The binder covered a patch of β-strands and neighbouring loops on subunit A of a bacterial ATP-dependent nuclease, a surface of aromatic and aliphatic side chains bordered by charged ones. The binder was a nanobody of 123 residues, numbered here sequentially rather than by an antibody scheme. All structures and binding effects described are model predictions and should not be taken as experimental findings.

Target sequence, possibly a single domain: MRGILDGYLLYKDRIVLFDYKTDRYDDPSQLIDRYRGQLALYGEALSRAYSIENIEKYLILLGKDEVQVVKV

Starting nanobody: QVQLVESGGGLVQAGGSLRLSCTASGRPKNVELDAWFRQAPGKERDRVSAILIENGITWYHDSVKGRFTISRDNAKNTVYLQMNSLKPEDTAVYYCAAYAPIGNSGVLRVAYWGQGTQVTVSS

Predicted structure:
Amino acid sequence: MRGILDGYLLYKDRIVLFDYKTDRYDDPSQLIDRYRGQLALYGEALSRAYSIENIEKYLILLGKDEVQVVKV
Amino acid sequence: QVQLVESGGGLVQAGGSLRLSCTASGRPKNVELDAWFRQAPGKERDRVSAILIENGITWYHDSVKGRFTISRDNAKNTVYLQMNSLKPEDTAVYYCAAYAPIGNSGVLRVAYWGQGTQVTVSS
Repeated sequence: MRGILDGYLLYKDRIVLFDYKTDRYDDPSQLIDRYRGQLALYGEALSRAYSIENIEKYLILLGKDEVQVVKV
Repeated sequence: QVQLVESGGGLVQAGGSLRLSCTASGRPKNVELDAWFRQAPGKERDRVSAILIENGITWYHDSVKGRFTISRDNAKNTVYLQMNSLKPEDTAVYYCAAYAPIGNSGVLRVAYWGQGTQVTVSS
């Protein structure tokens, strides 16, 4: 697996973890299912590094005309 | 009625900086994401940066990452694009855009466009 996390936002008592995808899918639920596990693993690592338990996770699907924001 | 008004464009030498602003007149409804697009002559209009209003998540096209910074002042309904280390290939008309949901699926499309502001970077 060769994904690189796009980033995170560090707040006082929460971390907002996010990743962007530009892949085209007929059904975005398959994309969401594919990447949910990756985001969970990165979230655990960040939580440990910063000692912050509240991790919000977002997958952002960037289409040419449309954008979908998914909280996972 | 909502109008997006860009300002801050102009002529600048390569290596220089500009800061674009986009202010909404009125109250945009259901806007969840602000973006900057650009269109160079003979090219398609491309999204260069975006910011989610709720949580501040940002995105940058690879061609501008590390040089451009998007930010938002929620109290003023103003979105900014700080453009540093400008190159001649950054020459374009820059548009602000505001995305709103279409239906209940969480899918967003541009609901409001600005009129555009010219940025010209001389070599």

In the starting model, the binder's CDR2 lay over the target's V16, F18, Y20, Y58, I60, L62 and V69, while CDR3 met E66 and V67. From the binder's framework, E44 formed a salt bridge with the target's K64, and R47 hydrogen-bonded to the backbone of G63. Each mutant was made from the best design so far, called the baseline, and compared with it. All mutations were in the binder.

I57E was predicted to weaken binding severely. In CDR2, I57 had rested against the target's V16, F18, Y58 and I60, and with glutamate there the binder could not be placed reliably. The likely reason was the cost of taking a carboxylate out of water and setting it among nonpolar groups with no positive partner. The mutation was dropped.

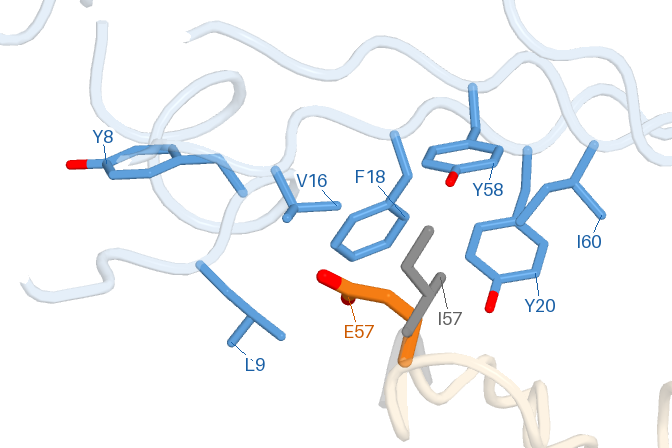
I57E near the target's V16, F18, Y58 and I60, with the old side chain in gray, the new one in orange and target residues in blue. Here and below, any dashes link polar atoms that lie close in one sampled model; the discussion ignores those that don't recur across predictions.

S105G represented no real change from the baseline in predicted binding. This CDR3 position only grazed the target's Q68, whether as serine or glycine, so the hydroxyl apparently had little to do. Elsewhere, the binder's N55 gained contact with the target's V16, to no evident benefit. Serine stayed.

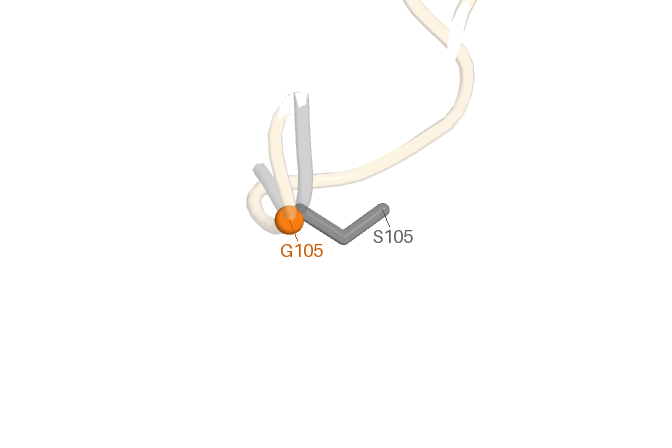
S105G, with no target residue near enough to be drawn.

L52M left the modelled binder sticking about as tightly as before. L52, in CDR2, had leaned on the target's V69, and the longer, more flexible methionine reached I60 as well. Either hydrophobic side chain seemed to suit the spot, and leucine was retained.

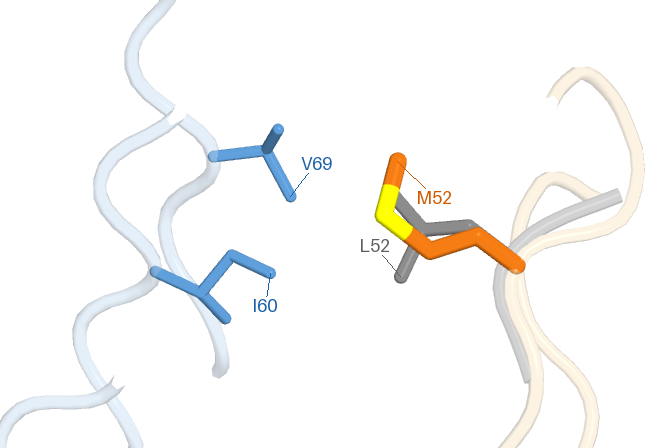
L52M beside the target's I60 and V69.

For V107M, the predicted binding outlook was neutral. The CDR3 valine had lain against the target's E66, and methionine added contact with Q68. Both neighbours are polar, so extra hydrocarbon probably had little to gain from them. The baseline stood.

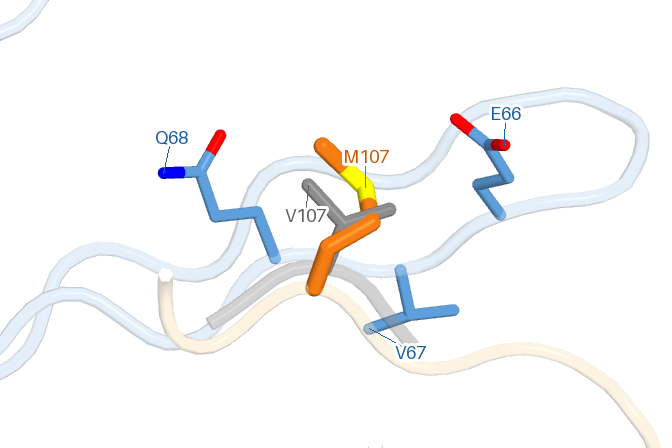
V107M with the target's E66, V67 and Q68.

With L52Q and V107Y together, predicted binding came out weaker than for the baseline. Q52 still met the target's V69, but now offered a polar amide to a hydrocarbon side chain. Y107 rested on Q68 and gave up the contact valine had made with E66. Either change could have caused the loss, and neither was kept.

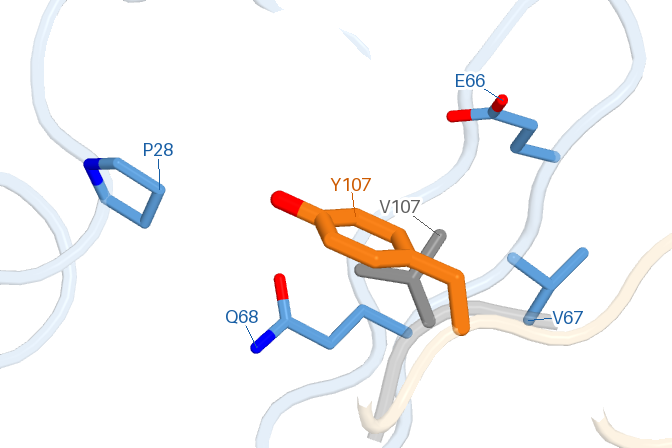
V107Y with the target's P28, E66, V67 and Q68.

L52Q paired with W59Y was predicted to weaken binding sharply, and no dependable arrangement of the complex emerged. L52 had touched the target's V69, while W59, also in CDR2, had covered Y20 and L62 and made a backbone hydrogen bond to Y20. L52Q had appeared in the previous mutant with a milder loss, which cast suspicion on shrinking the indole to a phenol, though W59Y was not tested alone. The pair was discarded.

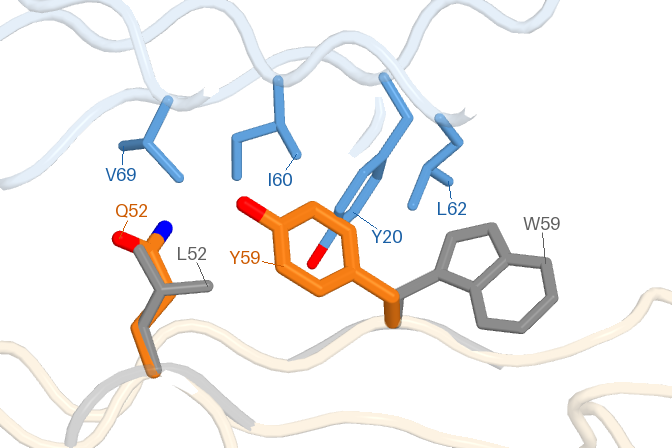
W59Y and L52Q laid onto the earlier design's pose, near the target's Y20, I60, L62 and V69.

Y99N with L108I was a large predicted regression from the baseline, again without a trustworthy binding pose. Both CDR3 side chains had pressed against the target's V67, and L108 had also paired with it backbone to backbone. Asparagine removed an aromatic surface, while isoleucine moved a branch next to the main chain. Either might have spoiled the fit around V67, and both were set aside.

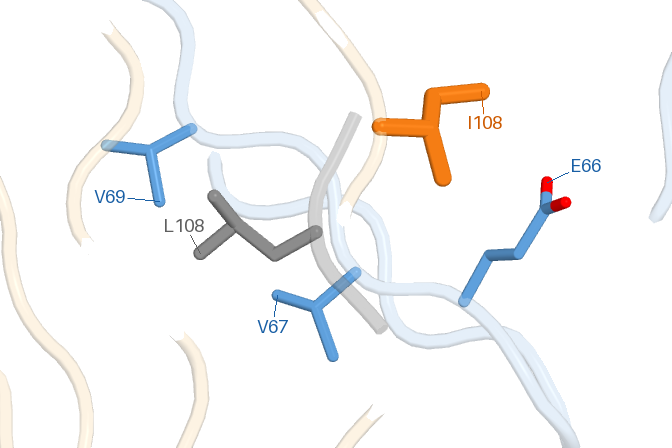
L108I laid onto the earlier design's pose, near the target's E66, V67 and V69.

Put simply, V107I was expected to hold the target just as the baseline did. Isoleucine kept valine's branched shape and its contact with the target's E66, and the added carbon found no new partner. Valine remained in place.

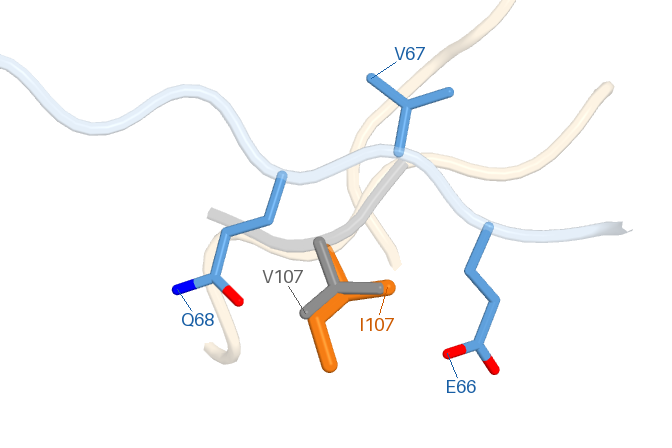
V107I alongside the target's E66, V67 and Q68.

The predicted outlook for N55Q was positive. This CDR2 residue kept its backbone hydrogen bond to the target's Y11, and the longer side chain now reached Y58. Farther away, the binder's L33 met the target's V67, and its G106 formed a backbone-to-backbone hydrogen bond with V69. The extra reach may have let the whole binder settle more closely along the strands. This mutant became the baseline.

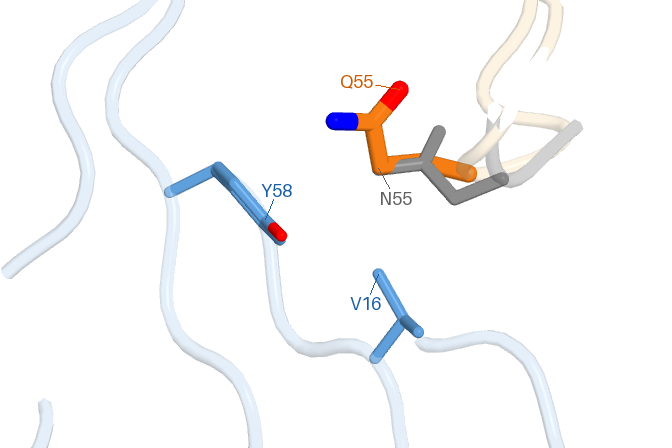
N55Q with the target's V16 and Y58.

With S105T, computed binding came out about equal to the new baseline. Threonine, like serine, only brushed the target's Q68. The backbone bond between the binder's G106 and the target's V69 disappeared at no clear cost, suggesting that it was not decisive by itself. S105T was not adopted.

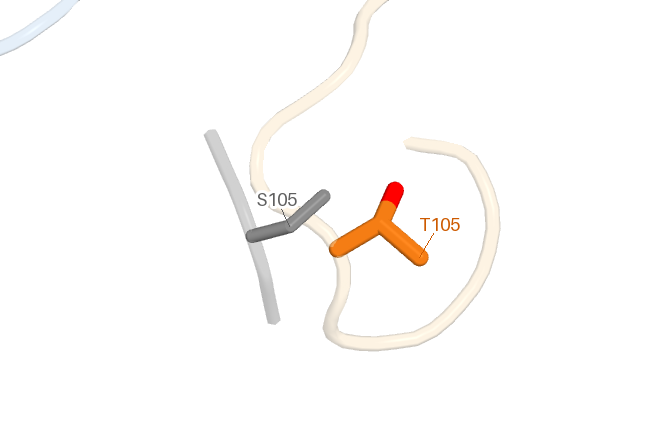
S105T, with no target residue within drawing range.

G106R had little predicted effect on binding. The CDR3 glycine's backbone bond to the target's V69 gave way to glancing contacts with V67, Q68 and V69, and the binder's V107 lost a contact it had acquired with Q68. The position evidently had room for a long side chain, but arginine found no firm partner and was not carried forward.

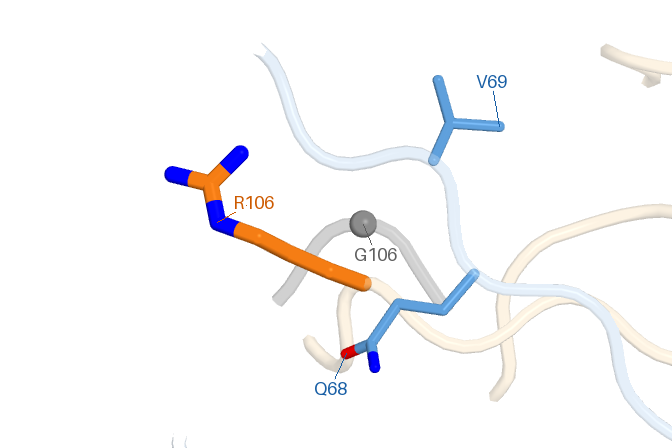
G106R next to the target's Q68 and V69.

W59F with L108P marked a steep regression in predicted binding, and the model could not settle on a complex. Phenylalanine offered less surface than tryptophan for covering the target's Y20 and L62. Proline lacks the backbone NH used in strand pairing and restricts the main chain, so it probably disturbed the bond L108 had made with V67. The effects could not be separated, and the baseline was unchanged.

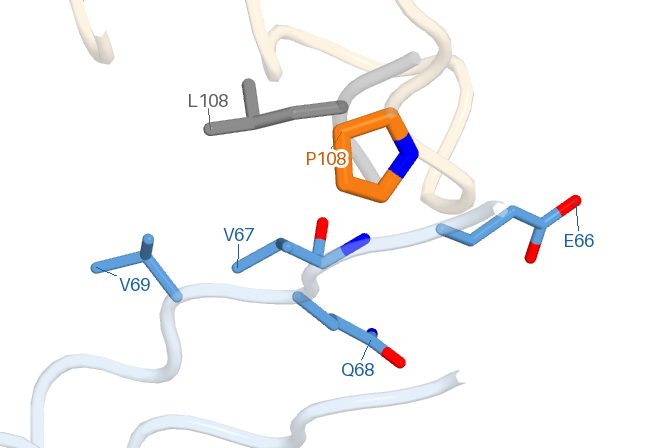
L108P laid onto the earlier design's pose, beside the target's E66, V67, Q68 and V69.

I57S and G106N together made the modelled binder stick more tightly. In this baseline, I57 had touched the target's V16, F18, Y20 and Y58. Serine stayed against F18 and Y20, and hydrogen-bonded to Y20 through both backbone and side chain. N106 retained the backbone pairing with V69, lay against that residue, and bonded to its backbone through the side-chain amide. Compact, uncharged polar groups thus appeared to find partners at both sites, although neither mutation could be credited alone.

The rest of the interface shifted too. The binder's R47 traded the backbone of the target's G63 for those of L62, K64 and D65, while its E44 lost the salt bridge to K64 and its L33 left V67. Both mutations entered the baseline.

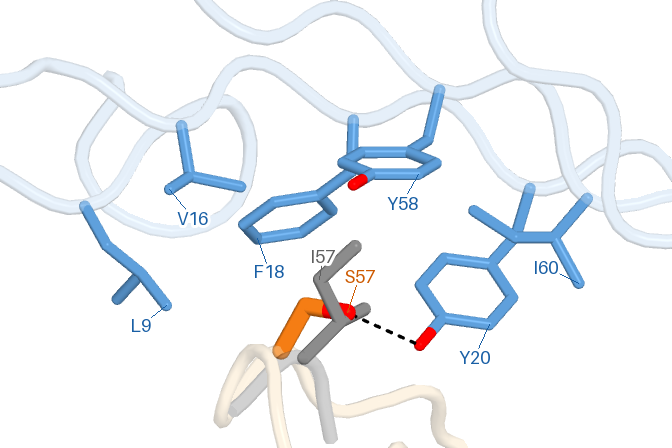
I57S among the target's L9, V16, F18, Y20, Y58 and I60.

For S57E with W59S, the predicted outlook was strongly negative, with no credible pose to inspect. Glutamate put a charge where serine had bonded to the target's Y20, repeating a residue that had already fared badly at this position. W59S removed the ring that had by then spanned the target's Y20, T22 and L62. Both plausibly contributed, and neither was retained.

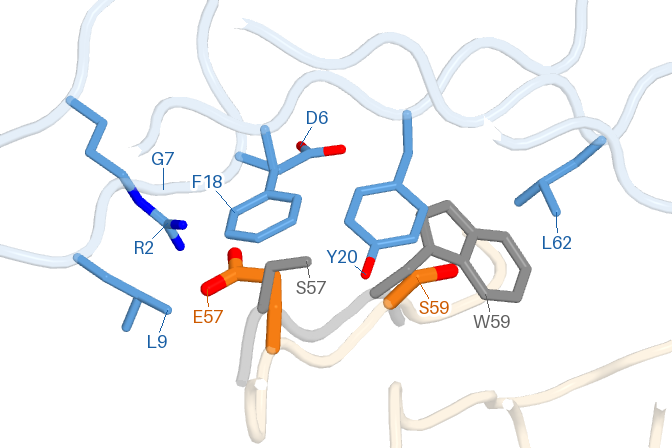
S57E and W59S near the target's D6, F18, Y20 and L62.

With S57Y and L108N, predicted binding came out far weaker than for the baseline. Y57 spread over the target's D6, G7, F18, Y20 and I60 and bonded to the F18 backbone, keeping the backbone link to Y20 but losing serine's side-chain bond. N108 stayed paired with V67 and added a bond to its backbone, but no longer touched V69. The binder's R47 also let go of D65. The many new contacts did not explain a loss this large; crowding at 57 or reduced hydrophobic cover at 108 might have outweighed them. The mutant was rejected.

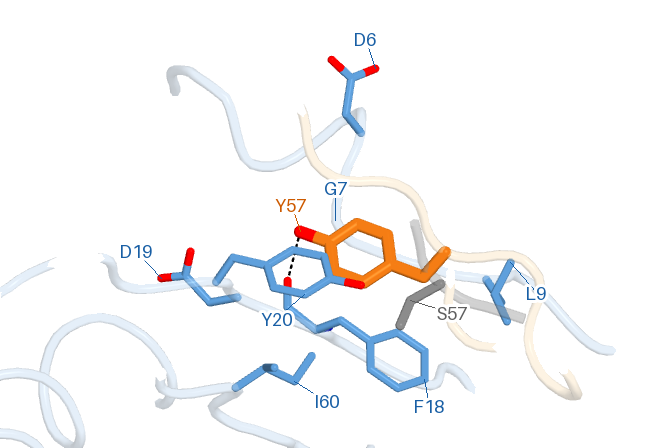
S57Y surrounded by the target's D6, G7, F18, Y20 and I60.

Y99R with L108F was predicted to weaken binding greatly, leaving the binder's placement uncertain. Arginine substituted a charge for the ring on the target's V67. Phenylalanine was still hydrophobic, but may have been too broad and rigid for leucine's seat against V67 and V69. Neither was taken further.

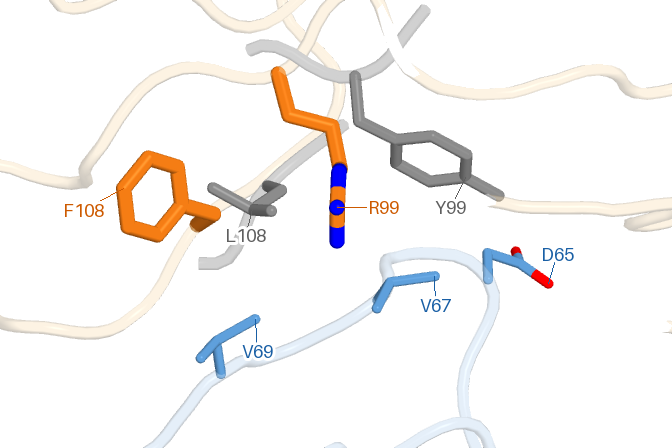
L108F and Y99R with the target's D65, V67 and V69.

Y99K was a major predicted regression from the baseline and yielded no reliable complex. As a single mutation, it showed that changing this position was enough to undo the modelled interface. Lysine presumably could not replace the tyrosine ring against the target's V67, even with the acidic D65 and E66 nearby. Tyrosine stayed.

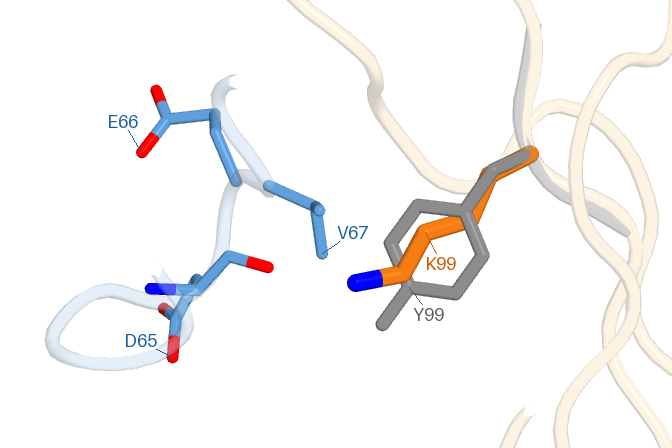
Y99K laid onto the earlier design's pose, near the target's D65, E66 and V67.

E32Q with D34V made the binder stick more tightly in the prediction. Neither CDR1 position touched the target consistently before or after, so direct contacts did not explain the gain. Removing two negative charges might have eased repulsion from the target's acidic loop, or the new residues might have steadied the binder's own structure. Both mutations joined the baseline.

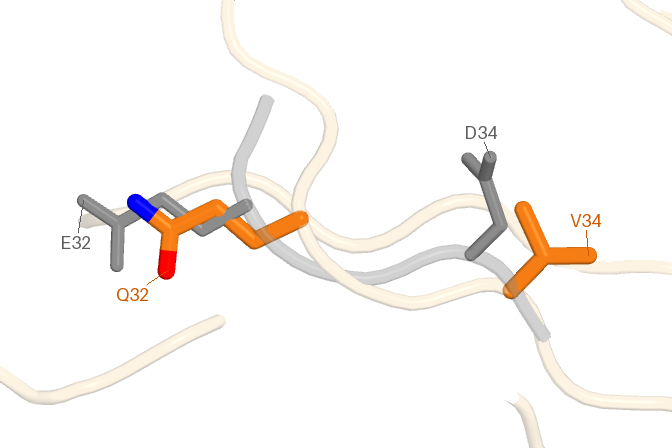
E32Q and D34V, with no target residue close enough to appear.

For Y99W with L108A, the predicted outlook was very poor, and no convincing pose was found. Tryptophan enlarged the ring that had met the target's V67, while alanine removed most of the side chain that had covered V67 and V69. More bulk at one position evidently did not make up for less at the other, and it may have done harm itself. The pair was dropped.

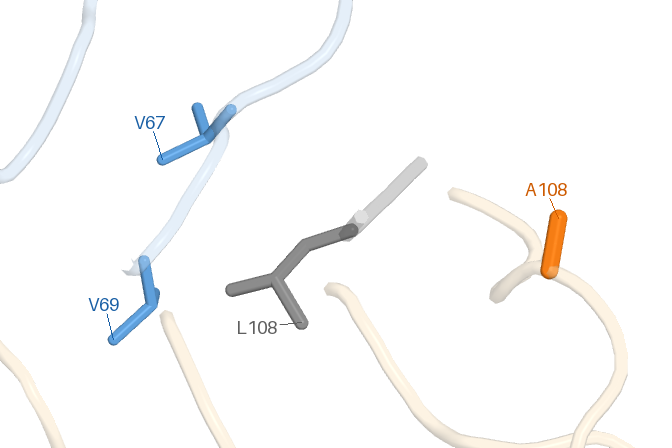
L108A laid onto the earlier design's pose, facing the target's V67 and V69.

The best design overall carried E32Q, D34V, N55Q, I57S and G106N. It was predicted to bind far better than the starting nanobody, and its interface was modelled with confidence.

Final nanobody: QVQLVESGGGLVQAGGSLRLSCTASGRPKNVQLVAWFRQAPGKERDRVSAILIEQGSTWYHDSVKGRFTISRDNAKNTVYLQMNSLKPEDTAVYYCAAYAPIGNSNVLRVAYWGQGTQVTVSS

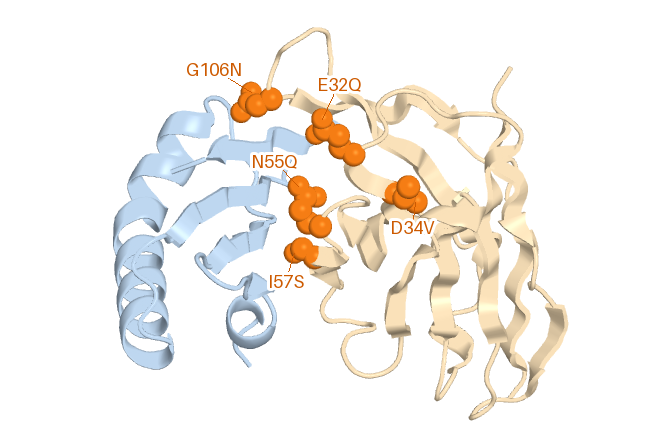
The whole final complex, with the target in pale blue, the binder in pale orange and side chains that differ from the start as orange spheres.

The predictions favored a binder that combined hydrophobic cover with hydrogen bonds at two places on this target. Along the strand bearing the target's V67 and V69, they favored the binder's aromatic Y99 and aliphatic L108, with L108 and the compact amide N106 pairing with the backbone. Around the target's F18 and Y20, they favored a small hydrogen-bonding S57 and a broad W59 reaching over Y20, T22 and L62. In the final model, the binder's hydrophobic L52 also rested on F18, and its long, neutral Q55 lay against L9 and F18. Between the two sites, the binder's R47 held the backbone of the target's L62, K64 and D65. Neutral residues at CDR1 positions 32 and 34 were favored as a pair, for reasons that remained unclear.

The clearest changes to avoid, by these predictions, were glutamate at binder position 57 and lysine in place of Y99. Every mutant that altered W59 or L108 also fared far worse, and both containing L52Q lost ground, though each of these carried a second mutation. Positions 105 and 107 tolerated the single substitutions tried without rewarding them, and added contacts alone were a poor guide to predicted binding.